Biochemist: The target is a SLOG family protein from Cyanophyceae, and the binder is an 87-residue minibinder.
Target sequence: MKSAFFTGHRTIPRSVIPGIEQLVAIANKQGVEHFYIGMALGTDQLTAQILSKMQLPWTAVVPCRDQDKFWSQSQKQKYHHILSLAPDKIYLADKYYTGCLNQRNLWMINNSQLCLSVWDGRQHGGTFHAVNQARRKNLTIINFHPQKHLIEPVSIQLSLF
Starting binder sequence: MDEELERAFEELAEEMDGGPYSEEYRRYAAQLEKEAQKAKDDGYDYEEYLKKVFQRIIKEYRRKYYNEEDYYYFDDDDDDDYDDYFQ

The predicted pose of the binder on its target:
């Protein structure tokens, strides 16, 4: 079964919705049959809603049951609503621990062949880290730049060898 | 460092996603740490106070670097655009 996961910025412009739809369409054309979503604010939750509207199969990969502990009440309500839409759910831990967000990313990377990212190319932060981990695991990476509205494969730096 | 404060630092890093400038995390983390120390003197409400401080700091960060009207997941009546799309 060919699967993809999403990663991306937690604060994103609303104009990314068509870009996310295009990433999903590209994944479908490449034979992706299932999506993994880490349920972070921003890209993850917006994508989960898009996949549900499209009636596409996806799994919420939740790093810990108290993922929403620091979120506002409106964010918590939206999170639980989106989680209720998930066709399947995986809870990796009962409570937060240092590194659980990274372990969630590694789980998705190890179970996917395609990384779909909403990333502005910054060389720091959680989205960069997840994309870099996917690159090191030789996943195909397709990125939508949230300000430029461009979709292109992420270059592999192995050409130096 | 207490576990609640350590998590708050990691949540700040997560929500900023590194921020547009790498120095910004350190500045907001220092603000968070300073306010967490004040809250410890009031022990009974520490976890709830820390969450409120965190949410205020994230709102300040987003207001400084993002146009709130253009961005998803601001803590406001952002449901208008969301409801239209997903209805």
């Amino acid at each position: 079964m060919k699967s993809a996961f999403f990663t991306g910025h937690r604060t994103i412009p609303r104009s990314v919705i068509p870009g996310i739809e295009q990433l999903v369409a590209i994944a479908n054309k490449q034979g992706v049959e299932h999506f993994y979503i880490g349920m972070a604010l921003g890209t993850d939750q917006l994508t989960a809603q898009i996949l549900s509207k499209m009636q596409l199969p996806w799994t919420a990969v939740v790093p810990c049951r108290d993922q929403d502990k620091f979120w506002s009440q409106s964010q918590k309500q939206k999170y639980h609503h989106i989680l209720s839409l998930a066709p399947d759910k995986i809870y990796l831990a009962d409570k937060y621990y240092t590194g659980c967000l990274n372990q969630r990313n590694l789980w998705m990377i190890n179970n996917s062949q395609l990384c779909l990212s909403v990333w502005d190319g910054r060389q720091h932060g959680g989205t960069f880290h997840a994309v870099n981990q996917a690159r090191r695991k030789n996943l195909t990476i397709i990125n939508f730049h949230p300000q430029k509205h461009l979709i292109e494969p992420v270059s592999i730096q192995l050409s130096l060898f | 460092m207490d576990e609640e404060l350590e998590r708050a630092f990691e949540e700040l890093a997560e929500e900023m996603d590194g921020g547009p400038y790498s120095e910004e995390y350190r500045r907001y983390a220092a603000q968070l740490e300073k306010e967490a120390q004040k809250a410890k003197d009031d022990g009974y409400d520490y976890e709830e106070y820390l969450k409120k401080v965190f949410q205020r700091i994230i709102k300040e960060y987003r207001r400084k670097y993002y146009n709130e009207e253009d961005y998803y997941y601001f803590d406001d009546d952002d449901d208008d655009d969301y409801d239209d799309y997903f209805q």
Where do they meet?

Structural biologist: The target offers a loop from H9 to P13, a stretch from K69 to S72, Y96 to T98, and a helical surface with I17, L46, Q49 and I50. Binder helix 1 faces target R10, K69, F70 and Y96. Helix 3 also covers F70, the long acidic loop after it runs along T11 to P13, and helix 4 meets the helical surface. Poses and affinity labels alike are computed: each label reflects how a model rates the interface, and nothing is measured.

Biochemist: Take a mutant with Q55A in helix 3, Y71Q in the long loop and Y85F in helix 4.

Structural biologist: It is expected to reduce affinity strongly, and the model finds no reliable placement for it. In the parent sequence, the Q55 side chain hydrogen-bonds to the backbone of target F70, Y71 packs against T11, I12 and P13, and Y85 packs on I17, I50 and K53 while bonding to E21. Phenylalanine has no hydroxyl, so Y85F probably loses the E21 bond, but the three mutations can't be separated.

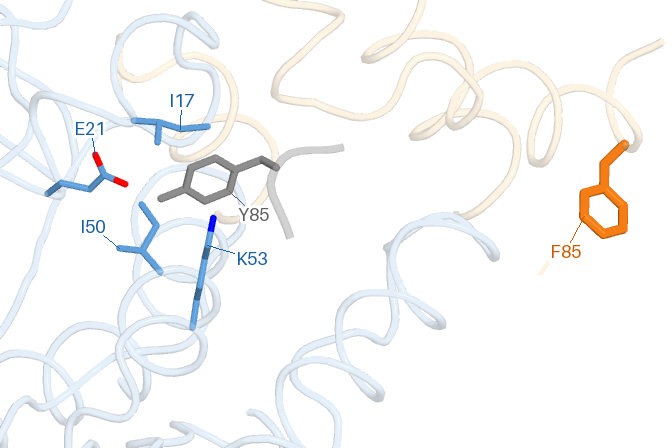
Y85F, laid onto the earlier pose, with the old side chain gray, the new one orange and target residues I17, E21, I50 and K53 blue. These views use one predicted model apiece and draw its polar contacts as dashes; the discussion ignores those that don't recur across predictions.

Biochemist: Back to the parent sequence. What about E11D in helix 1, S22A in helix 2 and D75N in the loop?

Structural biologist: Again, a strong reduction in affinity is expected, with no trustworthy pose. E11 packs on target F70, S22 only grazes H124, and D75 hydrogen-bonds to S72 and S74. The shorter aspartate may cover F70 less well, though such modest changes don't obviously explain so large a drop.

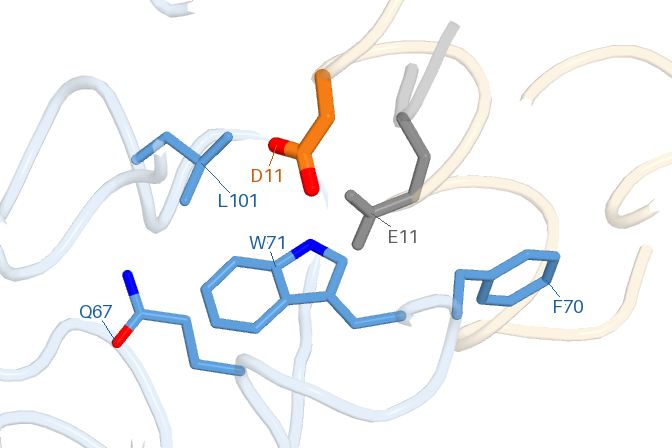
E11D, laid onto the earlier pose, near target residues Q67, F70, W71 and L101.

Biochemist: Next, A8R in helix 1 with Y66V and Y71F in the loop.

Structural biologist: This mutant is also expected to reduce affinity strongly, and its pose is unreliable. The parent's A8 packs on target F70, Y66 on T11, and Y71 on T11, I12 and P13. Arginine is far bulkier than alanine and may not fit against F70, but the loop mutations could matter too.

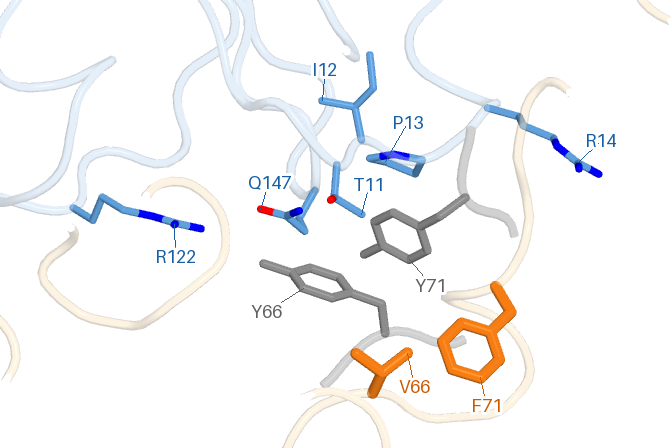
Y66V and Y71F, laid onto the earlier pose, near target residues T11, I12, P13, R14 and R122.

Biochemist: Now G19Y near the end of helix 1, E47Q in helix 3 and Y73L in the loop.

Structural biologist: Affinity is expected to fall sharply, and the binder isn't placed with confidence. G19 uses its backbone to bond to target R122 and H124, E47 forms a salt bridge with K69, and Y73 packs around L41, G42, Q45 and K78. Tyrosine's bulk may be hard to accommodate where glycine sits so close, but no single mutation can be blamed.

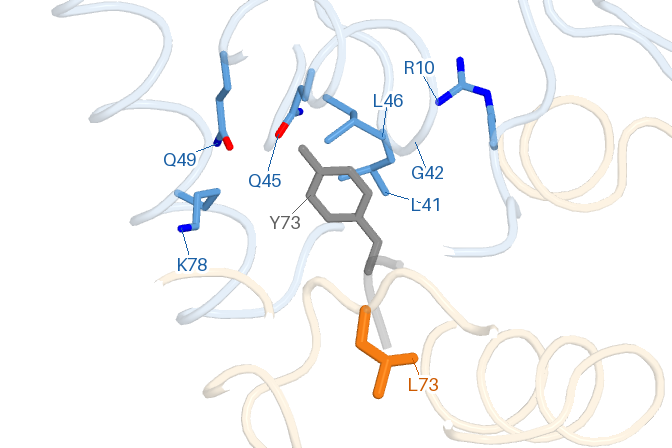
Y73L near target residues R10, L41, G42, Q45, L46, Q49 and K78.

Biochemist: E10G in helix 1 and K51S in helix 3?

Structural biologist: That pair is expected to reduce affinity, though less drastically. E10 hydrogen-bonds to target Y96 and T98; G10 merely brushes Y96. K51 packs on K69 and F70, whereas S51 hardly reaches them. Both replacements are smaller, so lost coverage is a plausible reason.

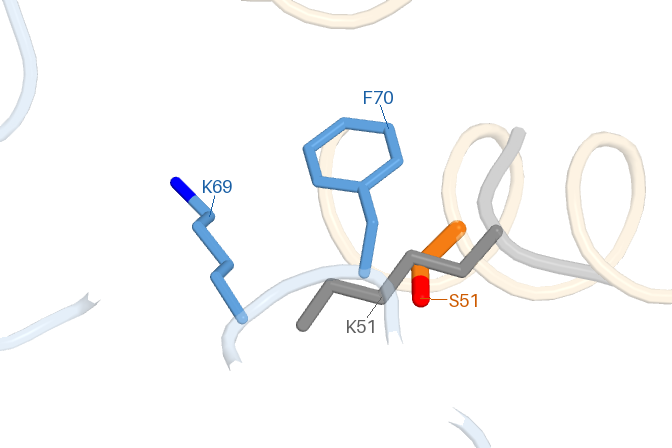
K51S near target residues K69 and F70.

Biochemist: Three neighbors in helix 3: L50T, F54L and Q55N.

Structural biologist: Together they are expected to reduce affinity strongly. L54 still packs on target F70, but T50 and N55 only skim it, and the bond from the Q55 side chain to the F70 backbone disappears. In helix 1, R7 loses its packing on K69 and E10 its bond to T98. Smaller, more polar side chains probably cover F70 poorly.

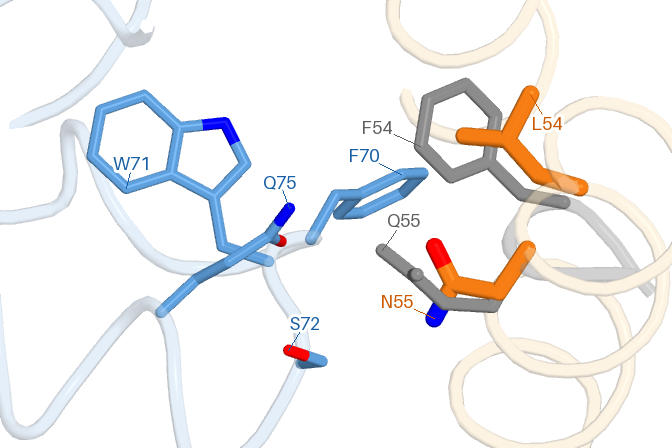
F54L and Q55N near target residues F70, W71, S72 and Q75.

Biochemist: E14D in helix 1, with Y71L and D75L in the loop?

Structural biologist: A large loss of affinity is expected, and no pose holds up. E14 forms a salt bridge with target R10 and packs on L101, Y71 packs on T11, I12 and P13, and D75 bonds to S72 and S74. Leucine can't make D75's hydrogen bonds, which may contribute.

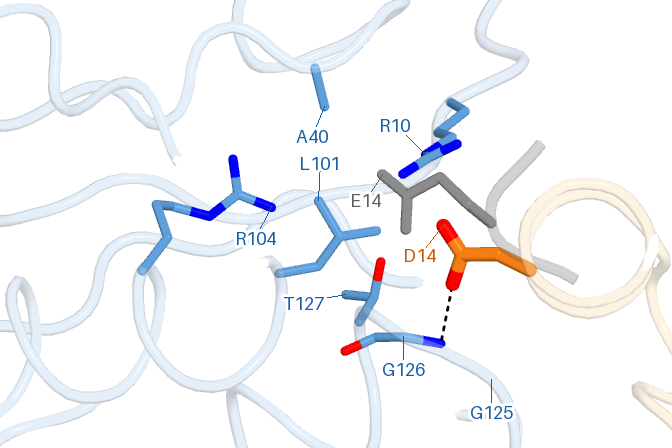
E14D near target residues R10, A40, L101, R104, G125, G126 and T127.

Biochemist: Try E14M in helix 1, R62A in helix 3 and Y85R in helix 4.

Structural biologist: This one, too, is expected to reduce affinity strongly, without a dependable pose. At stake are E14's salt bridge with target R10, R62's hydrogen bond to T11, and Y85's contacts with I17, E21, I50 and K53. Y85R would bring positive charge close to K53, a likely but unproven handicap.

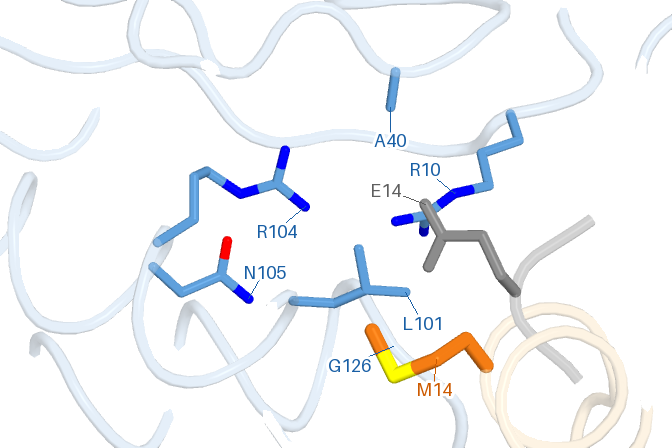
E14M near target residues R10, A40, L101, R104, N105 and G126.

Biochemist: E10S in helix 1, D17H in the following loop and Y82L in helix 4?

Structural biologist: Affinity is expected to drop strongly. S10 keeps no lasting contact, perhaps because serine is too short to reach target Y96. H17 bonds to R122 and H124 but gives up D17's bonds to H9, G126 and T127. L82 exchanges Q49 for I17 and L46. Their separate effects remain unknown.

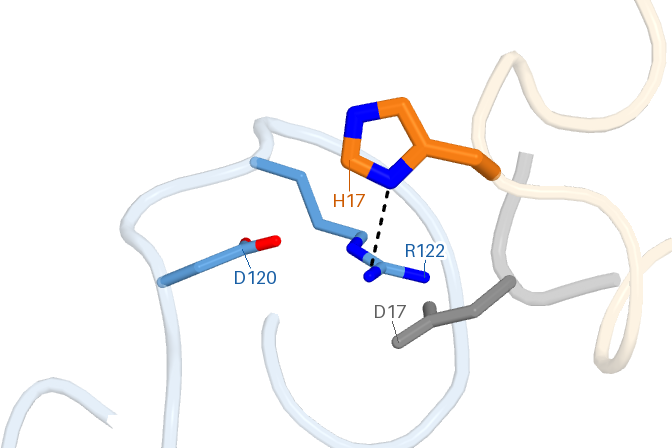
D17H, with the old binder laid onto the new pose, near target residues D120 and R122.

Biochemist: And E4P and E10K in helix 1 with Q55V in helix 3?

Structural biologist: They are expected to reduce affinity strongly, and the model can't settle the complex. E4 only grazes target F70, E10 bonds to Y96 and T98, and the Q55 side chain bonds to the F70 backbone. Valine's side chain can't replace that last bond, which is one possible cause among three mutations.

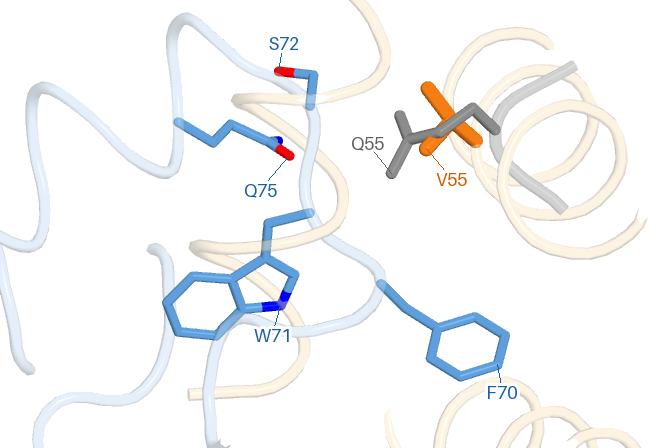
Q55V, laid onto the earlier pose, near target residues F70, W71, S72 and Q75.

Biochemist: Still from the starting sequence: R7H and E10D in helix 1, and Y71V in the loop.

Structural biologist: This mutant is expected to enhance affinity, so it becomes the parent sequence. H7 gives up R7's salt bridge with target D66 but still packs on K69, F70 and Y96. D10 keeps the Y96 bond and adds packing on L101. V71 packs on I12 alone, and nearby loop bonds to R14 are lost, while E3 gains bonds to T98. Less positive charge beside K69 may help, but the credit can't be assigned to one mutation.

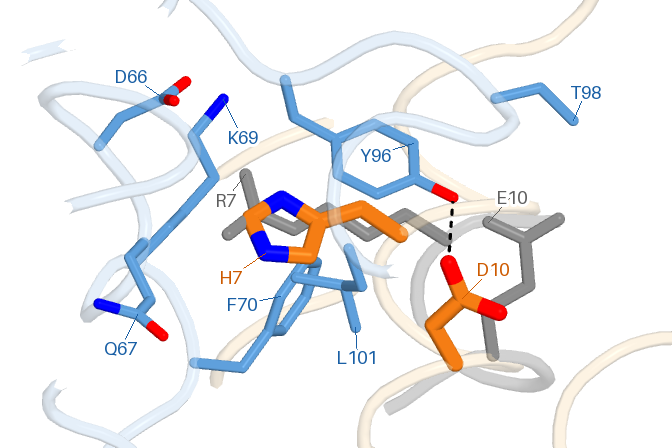
R7H and E10D near target residues D66, Q67, K69, F70, Y96, T98 and L101.

Biochemist: On that new parent, E4K in helix 1 and F86W in helix 4?

Structural biologist: The pair is expected to reduce affinity. E4 now forms a salt bridge with target K69; K4 barely meets it, and two positive charges should repel. W86 retains F86's packing on L46, Q49 and I50. E3 also loses its bonds to T98.

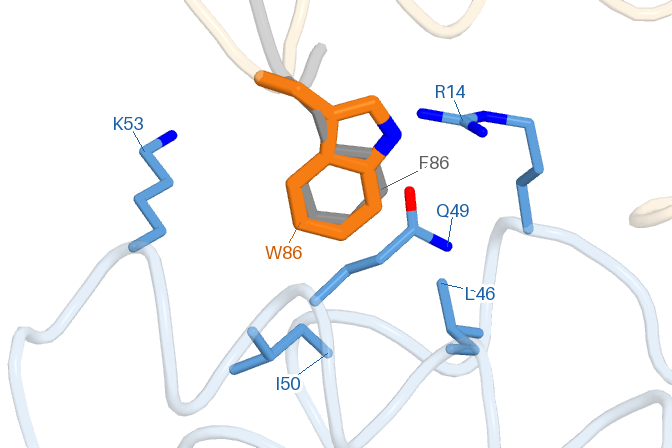
F86W near target residues R14, L46, Q49, I50 and K53.

Biochemist: H7Y in helix 1, L50W in helix 3 and Y82D in helix 4?

Structural biologist: Affinity is expected to fall strongly, with no convincing pose. H7 packs on target K69, F70 and Y96, L50 on F70, and Y82 on I17 and L46. A charged aspartate seems poorly suited to the greasy I17 and L46, though the other two mutations may share the blame.

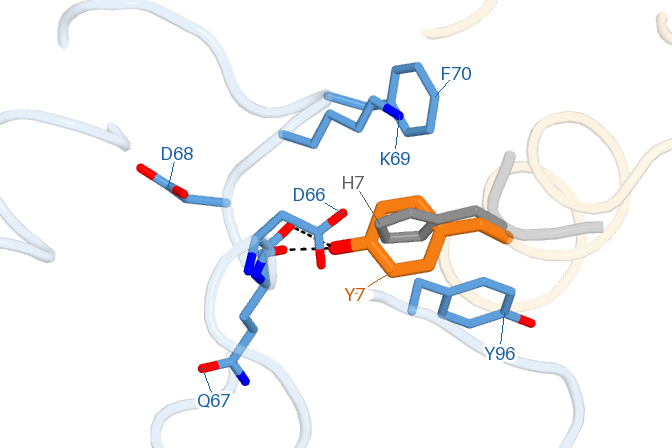
H7Y near target residues D66, Q67, D68, K69, F70 and Y96.

Biochemist: E4V in helix 1 plus E47N in helix 3?

Structural biologist: Little change in affinity is expected, so the parent sequence stays. Yet both glutamates lose their salt bridges with target K69, and V4 and N47 touch it only lightly. L50 also lets go of F70. A new salt bridge from D83 to R14 may compensate, but the contacts don't settle it.

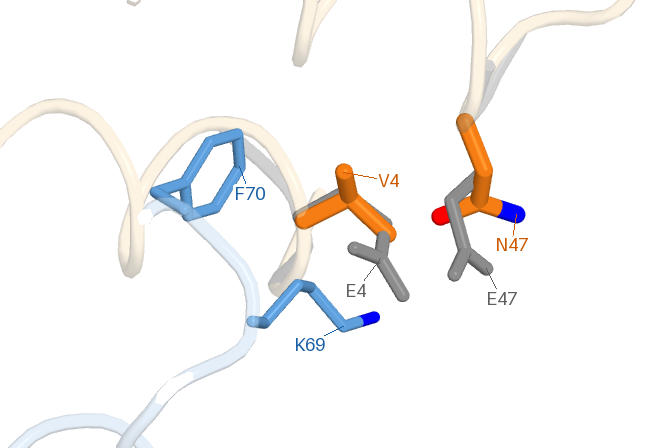
E4V and E47N near target residues K69 and F70.

Biochemist: Two mutations in helix 1: H7Y and D10E.

Structural biologist: They are expected to reduce affinity strongly. Y7 still packs on target K69, F70 and Y96 and even gains a bond to the Q67 backbone; E10 still bonds to Y96. Elsewhere, E6 loses its backbone bond to Y96, E11 its packing on W71, and D76 its bond to S72. These losses hardly account for the size of the drop.

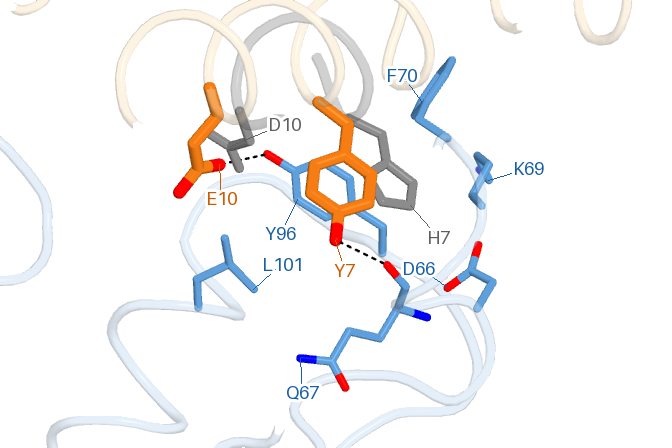
H7Y and D10E near target residues D66, Q67, K69, F70, Y96 and L101.

Biochemist: E69I and Y73W, both in the long loop?

Structural biologist: Affinity is expected to stay about the same. In this parent, E69 only brushes target P13 and R14, and Y73 only Q75; the replacements hold no steady contact. Both positions probably contribute little in this pose.

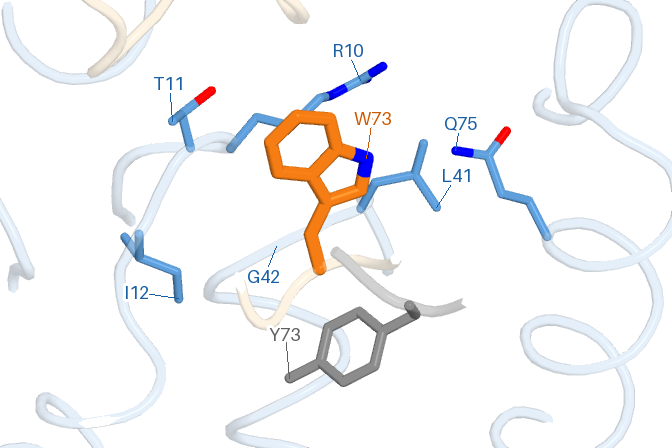
Y73W, with the old binder laid onto the new pose, near target residues R10, T11, I12, L41, G42 and Q75.

Biochemist: E15Q in helix 1 and K51I in helix 3?

Structural biologist: That mutant is expected to enhance affinity and becomes the new parent sequence. Q15 packs on target L41, and its backbone bonds to T11. I51 keeps K51's packing on K69 and F70 without placing a positive charge near K76, a plausible advantage. E14 also gains a salt bridge with R10, while E11 loses one. The two mutations' shares are unknown.

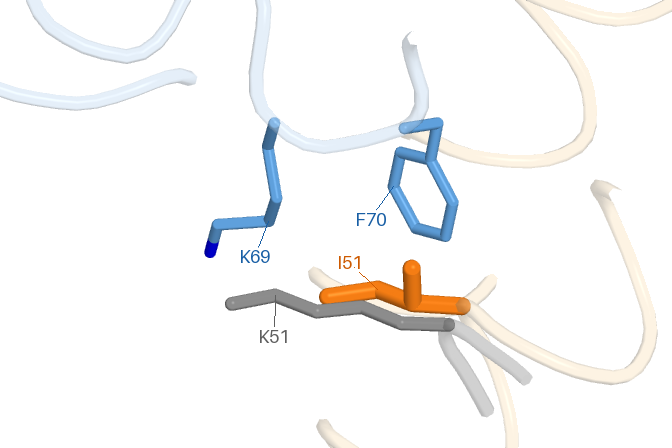
K51I near target residues K69 and F70.

Biochemist: From there, E4L in helix 1, with D17E and G18T in the loop after it?

Structural biologist: No real change in affinity is expected, so the parent sequence stands. L4 swaps a salt bridge with target K69 for packing on K69 and F70. E17 still bonds to H9 but loses T127 and the salt bridge with R10, while its backbone picks up R122 and H124. T18 loses G18's backbone bond to R122. Gains and losses may roughly cancel.

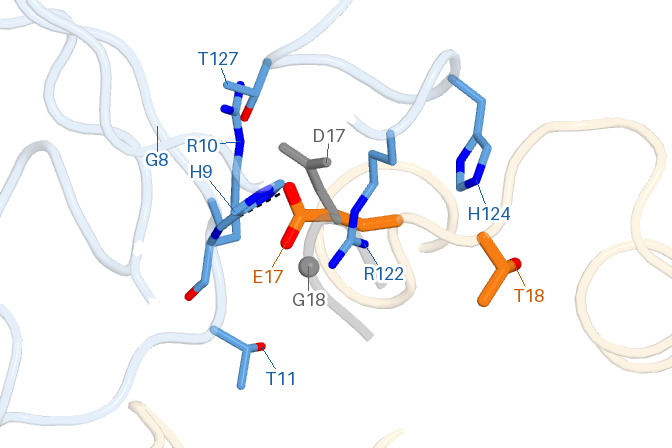
D17E and G18T near target residues G8, H9, R10, T11, R122, H124 and T127.

Biochemist: Which sequence comes out ahead?

Structural biologist: The one carrying R7H, E10D, Y71V, E15Q and K51I, with a predicted affinity far above the start's.
Final binder sequence: MDEELEHAFDELAEQMDGGPYSEEYRRYAAQLEKEAQKAKDDGYDYEEYLIKVFQRIIKEYRRKYYNEEDVYYFDDDDDDDYDDYFQ

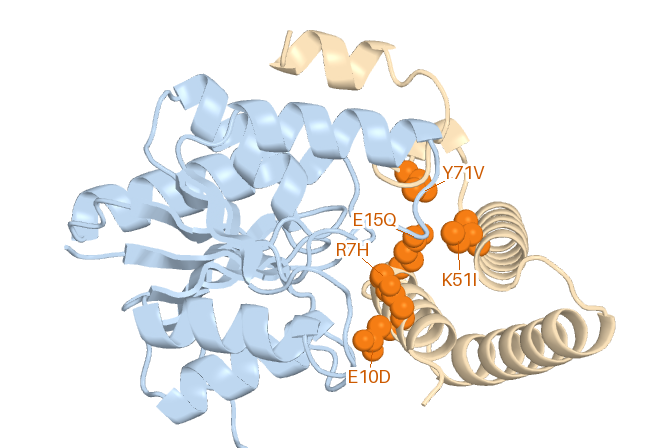
The whole final complex, with the target pale blue, the binder pale orange and the side chains that differ from the start shown as orange spheres.

Biochemist: So what does this target want from a binder?

Structural biologist: The predictions favor a helix 1 that reads the basic and aromatic patches. Position 10 suits a short acid beside target Y96; glycine, serine, lysine and glutamate all appear in weaker mutants. Positions 14 and 17 suit acids near R10 and H9, although D17E is tolerated in company. At position 7, histidine is favored, and both mutants with tyrosine do badly. Position 4 can hold an acid or a greasy residue against K69, but lysine looks unwise.

In helix 3, F70 wants cover: leucine at 50, phenylalanine at 54, glutamine at 55 for the backbone bond, and a greasy residue at 51 rather than a small polar one. An acid at 47 can pair with K69, but may be dispensable.

In the loop, valine at 71 appears in the best design, while 69 and 73 look forgiving there. In helix 4, tyrosine at 85 and an aromatic at 86 suit the helical surface. Avoid adding positive charge near K53, K69 or K76, or shrinking the side chains over F70. Most of these mutations were tested together, so treat each lesson as a lead, not a rule.